Designing a nanobody against an EfeO-type cupredoxin-like protein

Our target is an EfeO-type cupredoxin-like domain-containing protein from unclassified Gemmatimonadota. The site is a threonine-rich face of strands, bordered by loops with glycine, proline and alanine.

Here is the target: MAFVAACKSSTSPSGGGHSTTISVENNFFSPTPDTVPVGQVTFTWATPSNGHNVTWLTGPTTPGNSQTMQSGTFPATLQAGTYTYHCTIHAGMNGTIVVQ

And here is our starting nanobody: QVQLQESGGGLVQAGGSLRLSCAASGHTFNIIAFGWFRQAPGKEREFVGAIDWSGGTTSYADSVKDRFTISRDNAKNTVYLEMNNLKPEDTAVYYCAAYELVRVGSNLYDLKQYWGQGTQVTVSS

Folding the sequences together gives this model.
């Protein structure tokens, strides 16, 4: 029903998502925090982009870092645990992934 | 709620060395990483390097790789930046950052960042 005023389906926050695709935006990652199963996540640059990278701060067996990019994708294979990452271009552009 | 204090900046000649310190105080139990950033006049703040607090794994910007070393003293809640073979282009205000892992739900975490006030490093030719 288009008239249902319940906020739970149409206004649910995207933060704390379960997406294996993480959007690289100007100047934030979405979703973050994120919860995913063991395996691959893909970072996808939204366009137009100011230029961003994915650089790992902490985590179990951290994967390689991305280059600074303005478009495209960056896959990362993750093990169980908690990963933290940031963009080294923009101070405060950070994210977390819980892998379980 | 976390305070960071940098020290050790100053004037040094090209080719010289300098060691910066960043002491963390306050509610530090959930700090999982520290970073060093720098800002030269007229430029954006740029990443220098970071350290995973518990594991000690470090990462560095390409421009400082093999010249700068980050280390830590967990007992003192202090991170260090040892800068060797300094060049005039390393002249900047150097900032320490700390990363707090904040629980925002059941097994759900966010990352909060704290900044120091900065310490000036000047490398003369």
């Amino acid at each position: 029903m288009a008239f249902v005023a319940a906020c739970k389906s149409s206004t649910s926050p995207s933060g704390g998502g379960h997406s294996t695709t993480i959007s690289v935006e100007n100047n934030f990652f979405s979703p973050t925090p994120d919860t995913v199963p063991v395996g691959q996540v893909t970072f996808t640059w939204a366009t137009p982009s100011n230029g961003h990278n994915v650089t790992w701060l902490t985590g179990p067996t951290t994967p390689g870092n991305s280059q600074t990019m303005q478009s495209g994708t960056f896959p990362a294979t993750l093990q169980a645990g908690t990963y933290t990452y940031h963009c080294t271009i923009h101070a405060g552009m950070n994210g977390t992934i819980v892998v379980q | 709620q976390v305070q960071l204090q940098e020290s050790g900046g100053g004037l040094v000649q090209a080719g010289g060395s300098l060691r910066l310190s960043c002491a963390a105080s306050g509610h530090t139990f959930n700090i999982i990483a520290f970073g060093w950033f720098r800002q030269a006049p007229g430029k954006e703040r740029e990443f220098v390097g970071a350290i995973d607090w518990s594991g000690g794994t470090t990462s560095y910007a390409d421009s400082v790789k093999d010249r700068f070393t980050i280390s830590r003293d967990n007992a003192k809640n202090t991170v260090y930046l040892e800068m060797n073979n300094l060049k005039p282009e390393d002249t900047a205000v150097y900032y320490c950052a700390a990363y707090e892992l904040v629980r925002v739900g059941s097994n759900l975490y966010d990352l909060k960042q704290y900044w120091g006030q900065g310490t000036q490093v000047t490398v003369s030719s």

Numbering is sequential along each chain, with no antibody scheme. Every structure and outcome here is computed, and none is measured in a laboratory.

At the start, binder I32 and D52 rest on target T58, and binder Y99 on target L57. Further along CDR3, L108 meets target G16 and P33, while L111 covers target T84 and N94. From the framework, F47 lies against target H86 and T88, and W115 against target A91. Each mutant is made from the best design so far, which we call the working design.

We first model I32V with L108F, and the pair appears to enhance binding. The smaller valine keeps target T58 but gives up T84. The phenylalanine spreads over target G15 to H18 and P33 to T35, and binder N107 gains a backbone hydrogen bond to target T35. A flat ring may suit that exposed, glycine-rich backbone, though we cannot credit either substitution alone. Both enter the working design.

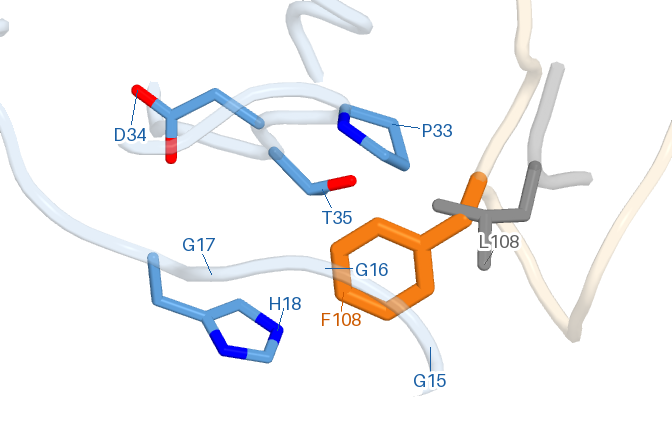
L108F is shown beside target G15 to H18 and P33 to T35, with the old side chain gray, the new one orange and the target blue. Each close-up shows one of several predicted models, with close polar atoms joined by dashes; some don't hold up in repeat predictions, and the text doesn't count them.

In this model, N107V with L111Y appears to leave the nanobody far worse at binding. No reliable pose emerges. Valine cannot make side-chain hydrogen bonds as asparagine can, perhaps costing the link to target Q100, and tyrosine may crowd target T84 and T96. We keep neither.

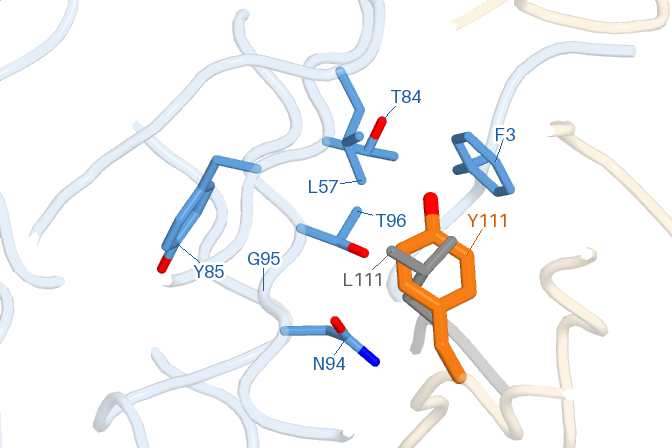
L111Y is shown near target T84, N94 and T96.

The predicted binding call for V32P, Y99P and F108V is a large loss. The complex is too uncertain to read. Prolines could distort the binder loops facing target L57 and T58, and valine cannot span what the ring covered. The working design stands.

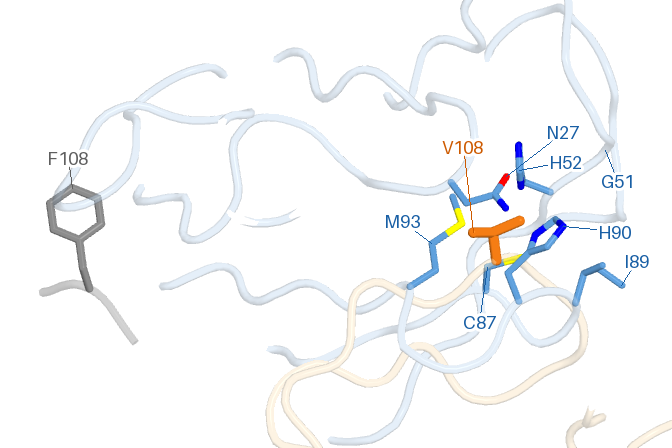
F108V is overlaid on the earlier pose, with target N27, H52, I89 and H90.

For D52F, expected affinity falls far below the working design, with no settled pose. The aspartate, in CDR2, sits against target T58, where a bulky ring probably lacks room. We retain aspartate.

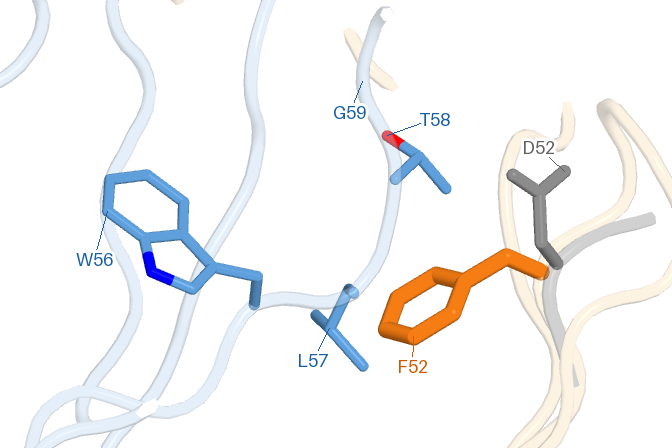
D52F is overlaid on the earlier pose, beside target W56 to G59.

Per the model, Y99F probably impairs recognition severely, and the binder's placement becomes uncertain. Notice that only a hydroxyl is removed. Phenylalanine should still reach target L57, so that contact does not explain the result. Tyrosine stays.

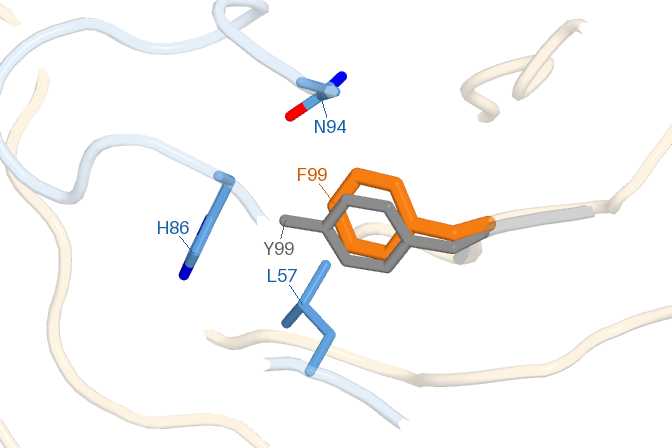
Y99F is overlaid on the earlier pose, among target L57, H86 and N94.

Next we model L111Y alone, and it appears to impair binding greatly. It is enough by itself to unsettle the complex, which leaves the effect of N107V unknown. Leucine lies across target T84 and T96, and a longer, rigid ring plausibly fits poorly there. We keep leucine.

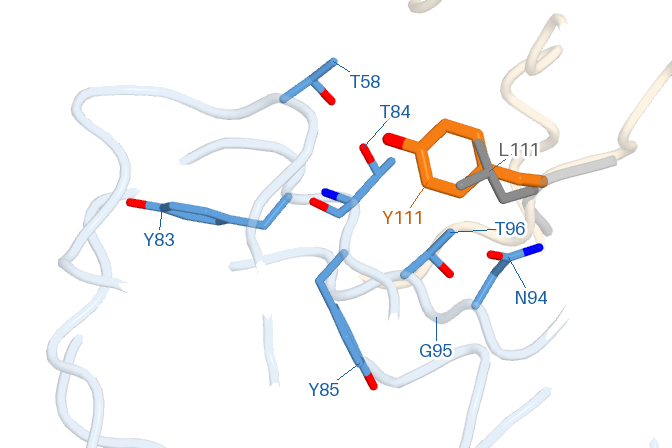
L111Y is overlaid on the earlier pose, by target T84, N94 and T96.

In this model, A33I appears to make a much poorer binder, with no dependable pose. This CDR1 alanine only grazes target T58, but light contact need not mean spare room. Isoleucine may crowd the target or the binder's own loops, and we leave it behind.

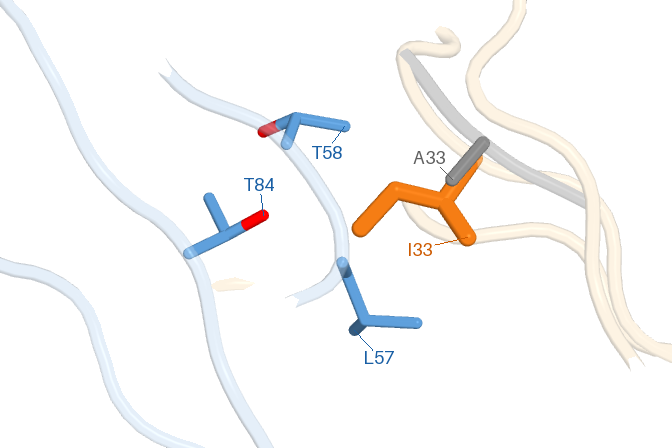
A33I is overlaid on the earlier pose, near target L57, T58 and T84.

The computed binding call for L101S with F108D is a heavy loss. We have no trustworthy new contacts, but the old side chains cover target T82 and the patch around P33. Small polar replacements would presumably bury less nonpolar surface. Neither goes forward.

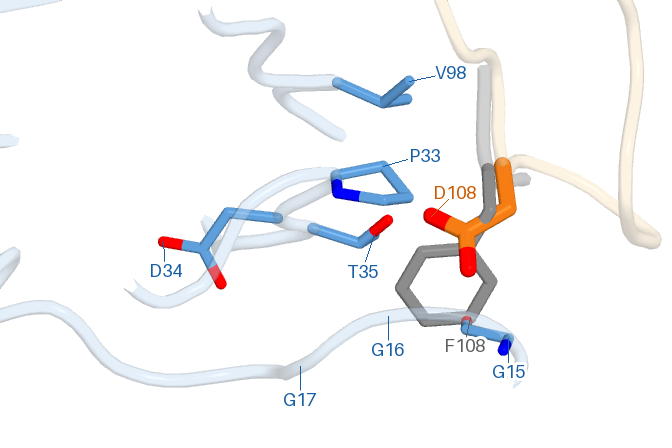
F108D is overlaid on the earlier pose, near target G16, P33 and D34.

For Y109P, expected affinity is about level with the working design. Proline preserves both the backbone hydrogen bond to target T96 and the contact with target V98, suggesting that the aromatic ring is dispensable. With no clear gain, the working design is unchanged.

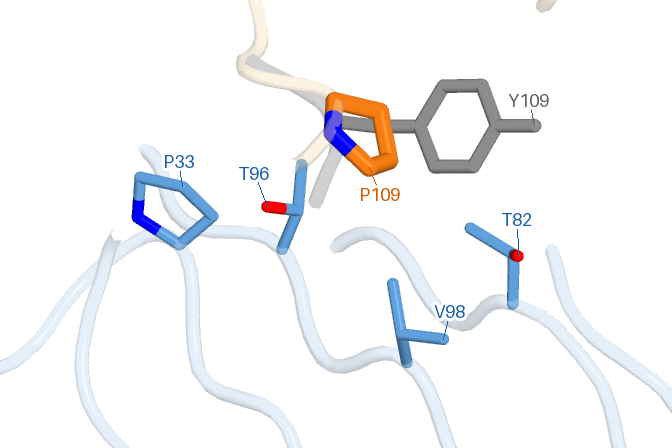
Y109P is shown with target P33, T82, T96 and V98.

Per the model, Y99R with F108W probably impairs recognition. The binder now docks differently. Position 99 leaves target L57, and its arginine hydrogen-bonds to the backbone of target T88, while the tryptophan lands on target T58. These contacts apparently do not make up for the old arrangement, so we drop both substitutions.

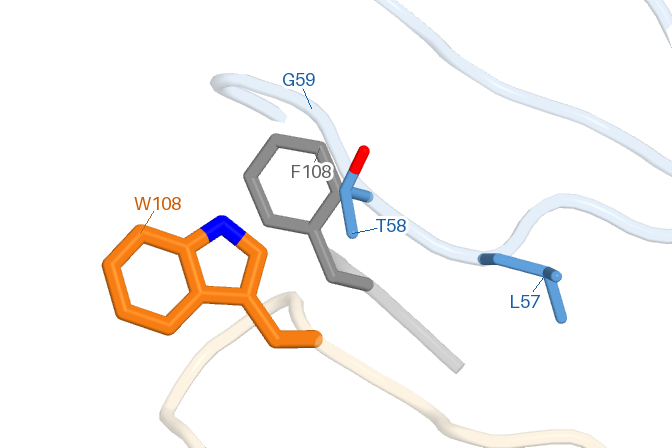
F108W is shown by target L57, T58 and G59, with the old binder overlaid on the new pose.

What we model now is Y99L, L101I and N107T, and together they appear to weaken binding sharply. The original residues touch target L57, T82 and Q100 respectively, while the mutant cannot be placed reliably. Isoleucine and threonine branch close to the backbone and might reshape CDR3, but losing the tyrosine could be enough. None is kept.

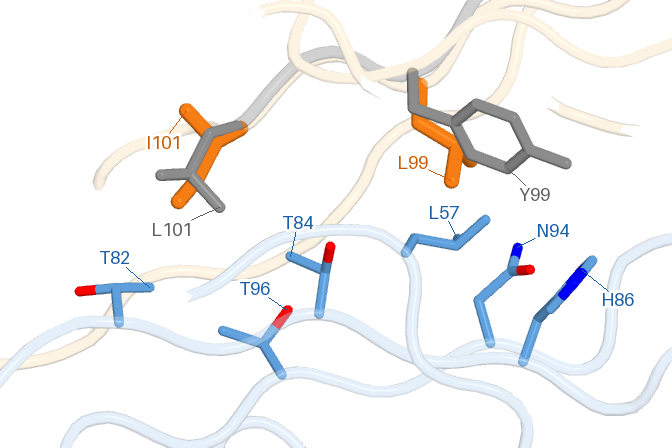
Y99L and L101I are shown with target L57, T82, T84 and H86.

In this model, Y99S, F108V and L111Y appear to leave binding far weaker and the pose unresolved. Two rings vanish, from target L57 and the P33 patch, and L111Y is already unfavorable alone. We stay with the working design.

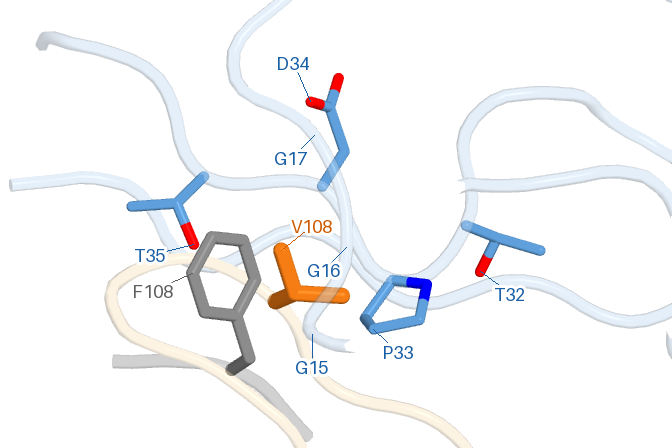
F108V is overlaid on the earlier pose, near target G15 to G17 and T32 to T35.

The predicted binding call for Q113I is a gain. Old and new side chains alike merely brush target G92 and N94, so direct contact explains little. Nearby, binder L111 recovers a contact with target N94 that the first mutant had lost. Perhaps isoleucine steadies the base of CDR3. It joins the working design.

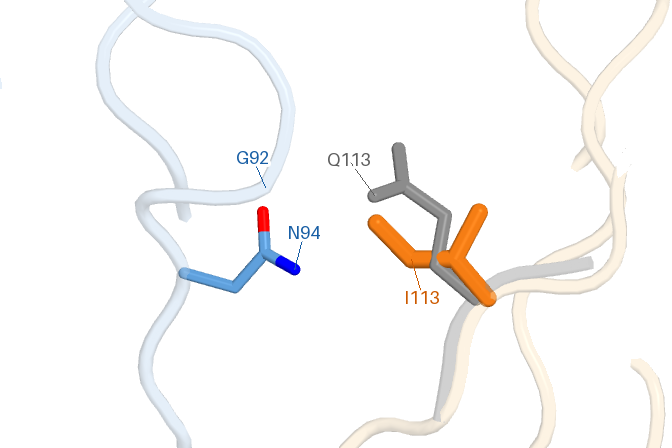
Q113I is shown beside target G92 and N94.

For T57S, F108L and Y109K, expected affinity improves on the working design. Binder position 57 makes no lasting contact before or after. The restored leucine keeps only target P33, and the lysine skims target P33 and T96, without the tyrosine's backbone hydrogen bond.

So look elsewhere. Binder Y99 now hydrogen-bonds to target H86, binder D110 does the same with target T32, and binder V104 settles on target P33. CDR3 seems to reseat itself, trading broad packing for polar contacts, though we cannot say which substitution is responsible. The bond to H86 also suggests a role for the hydroxyl that Y99F removed. All three substitutions go forward.

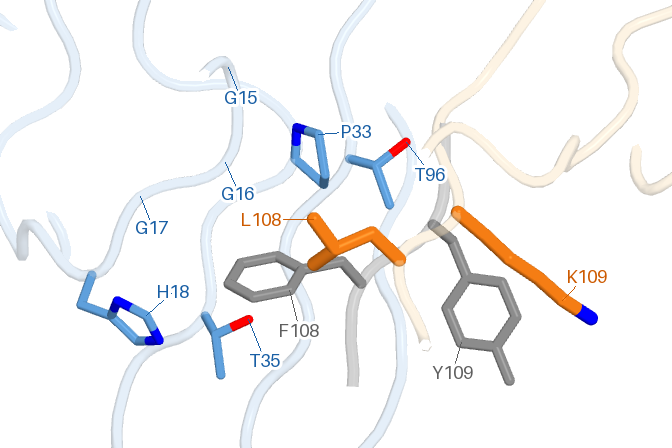
F108L and Y109K are shown with target G15 to H18, P33, T35 and T96.

Per the model, V32Y with Y99N probably damages recognition badly, leaving no clear pose. Tyrosine may be too large against target T58, and asparagine is probably too short to cover target L57 and N94 while reaching H86. We take neither.

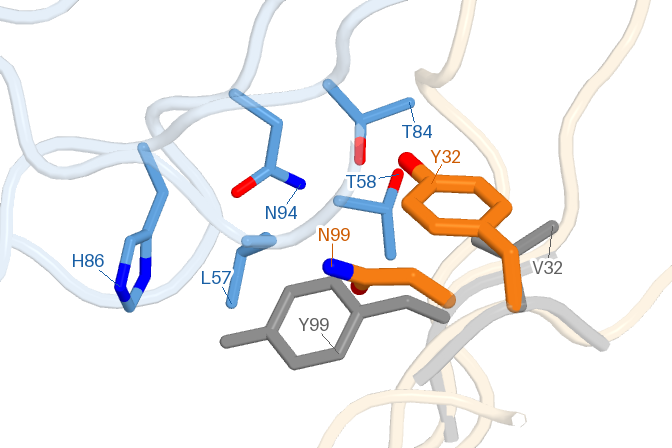
Y99N and V32Y are overlaid on the earlier pose, with target L57, T58, H86 and N94.

Here we model A33I, Y99E and L101I, which appear to impair binding profoundly. The docking is uncertain, but A33I is already costly alone, and glutamate would put a charge beside nonpolar target L57. Binder L101 has only glancing contacts by now, and its share is unknown. The working design holds.

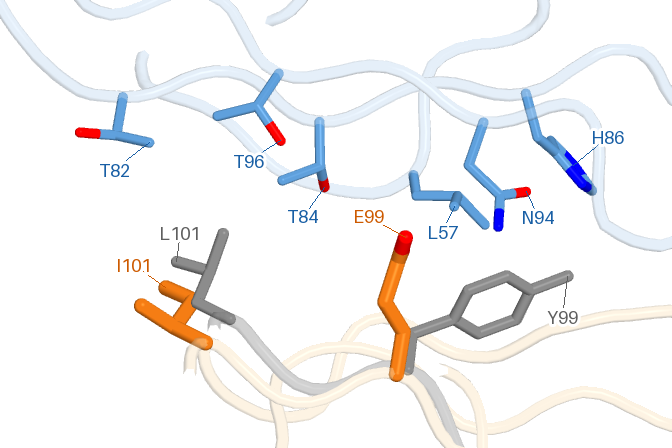
Y99E and L101I are overlaid on the earlier pose, with target L57, T82, T84 and H86.

In this model, D52L, L108F and K109P appear to leave a far weaker binder, without a convincing pose. Phenylalanine and proline were tolerated at these positions earlier, which casts suspicion on replacing the aspartate beside target T58. But the CDR3 contacts have since shifted, so they may no longer fit either. None is adopted.

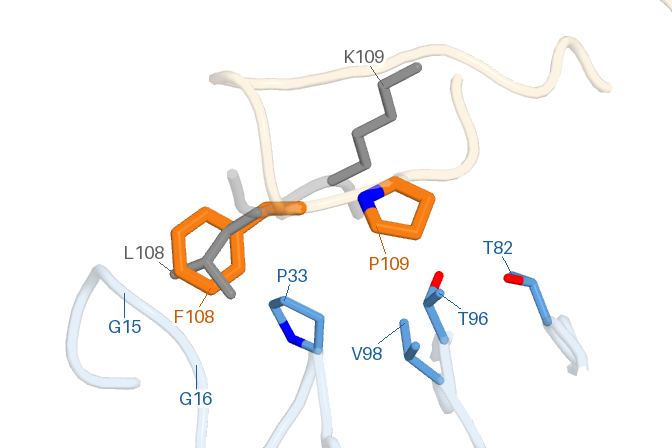
L108F and K109P are shown with target G16, P33, T96 and V98.

Our best design overall carries I32V, T57S, Y109K and Q113I. It is predicted to bind far better than the start, through a confidently modeled interface.

Here is its sequence: QVQLQESGGGLVQAGGSLRLSCAASGHTFNIVAFGWFRQAPGKEREFVGAIDWSGGSTSYADSVKDRFTISRDNAKNTVYLEMNNLKPEDTAVYYCAAYELVRVGSNLKDLKIYWGQGTQVTVSS

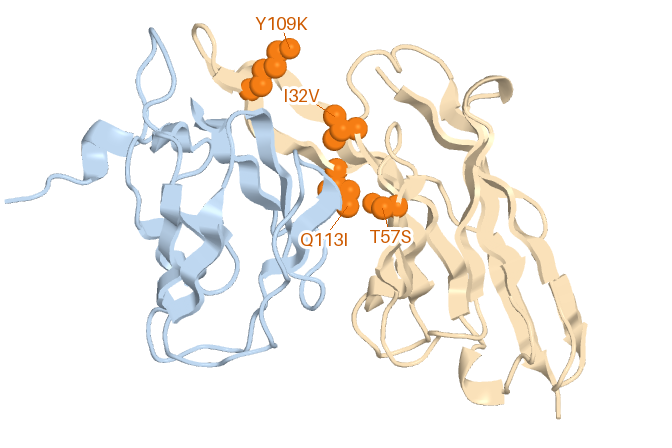
The whole complex shows the target in pale blue and the binder in pale orange, with side chains that differ from the start as orange spheres.

So what does this target want? The predictions favor tyrosine at binder position 99, lying on target L57 and N94 and hydrogen-bonding to H86. Every mutant replacing it fares worse. They favor leucine over tyrosine at binder 111, against target T84 and N94, and compact residues around target T58, namely binder V32, A33 and D52.

In the best model, binder V104 and L108 cover target P33, and binder D110 hydrogen-bonds to target T32 and T96. The framework aromatics add packing, F47 on target H86 and T88, and F37 and W115 on target A91. Of these binder positions, only 108 is ever varied.

The predictions leave room for change at binder 109 and 113, but argue against extra bulk at 33, 52 and 111. They also favor judging CDR3 as a whole, since a design can improve even as one side chain gives up most of its contacts.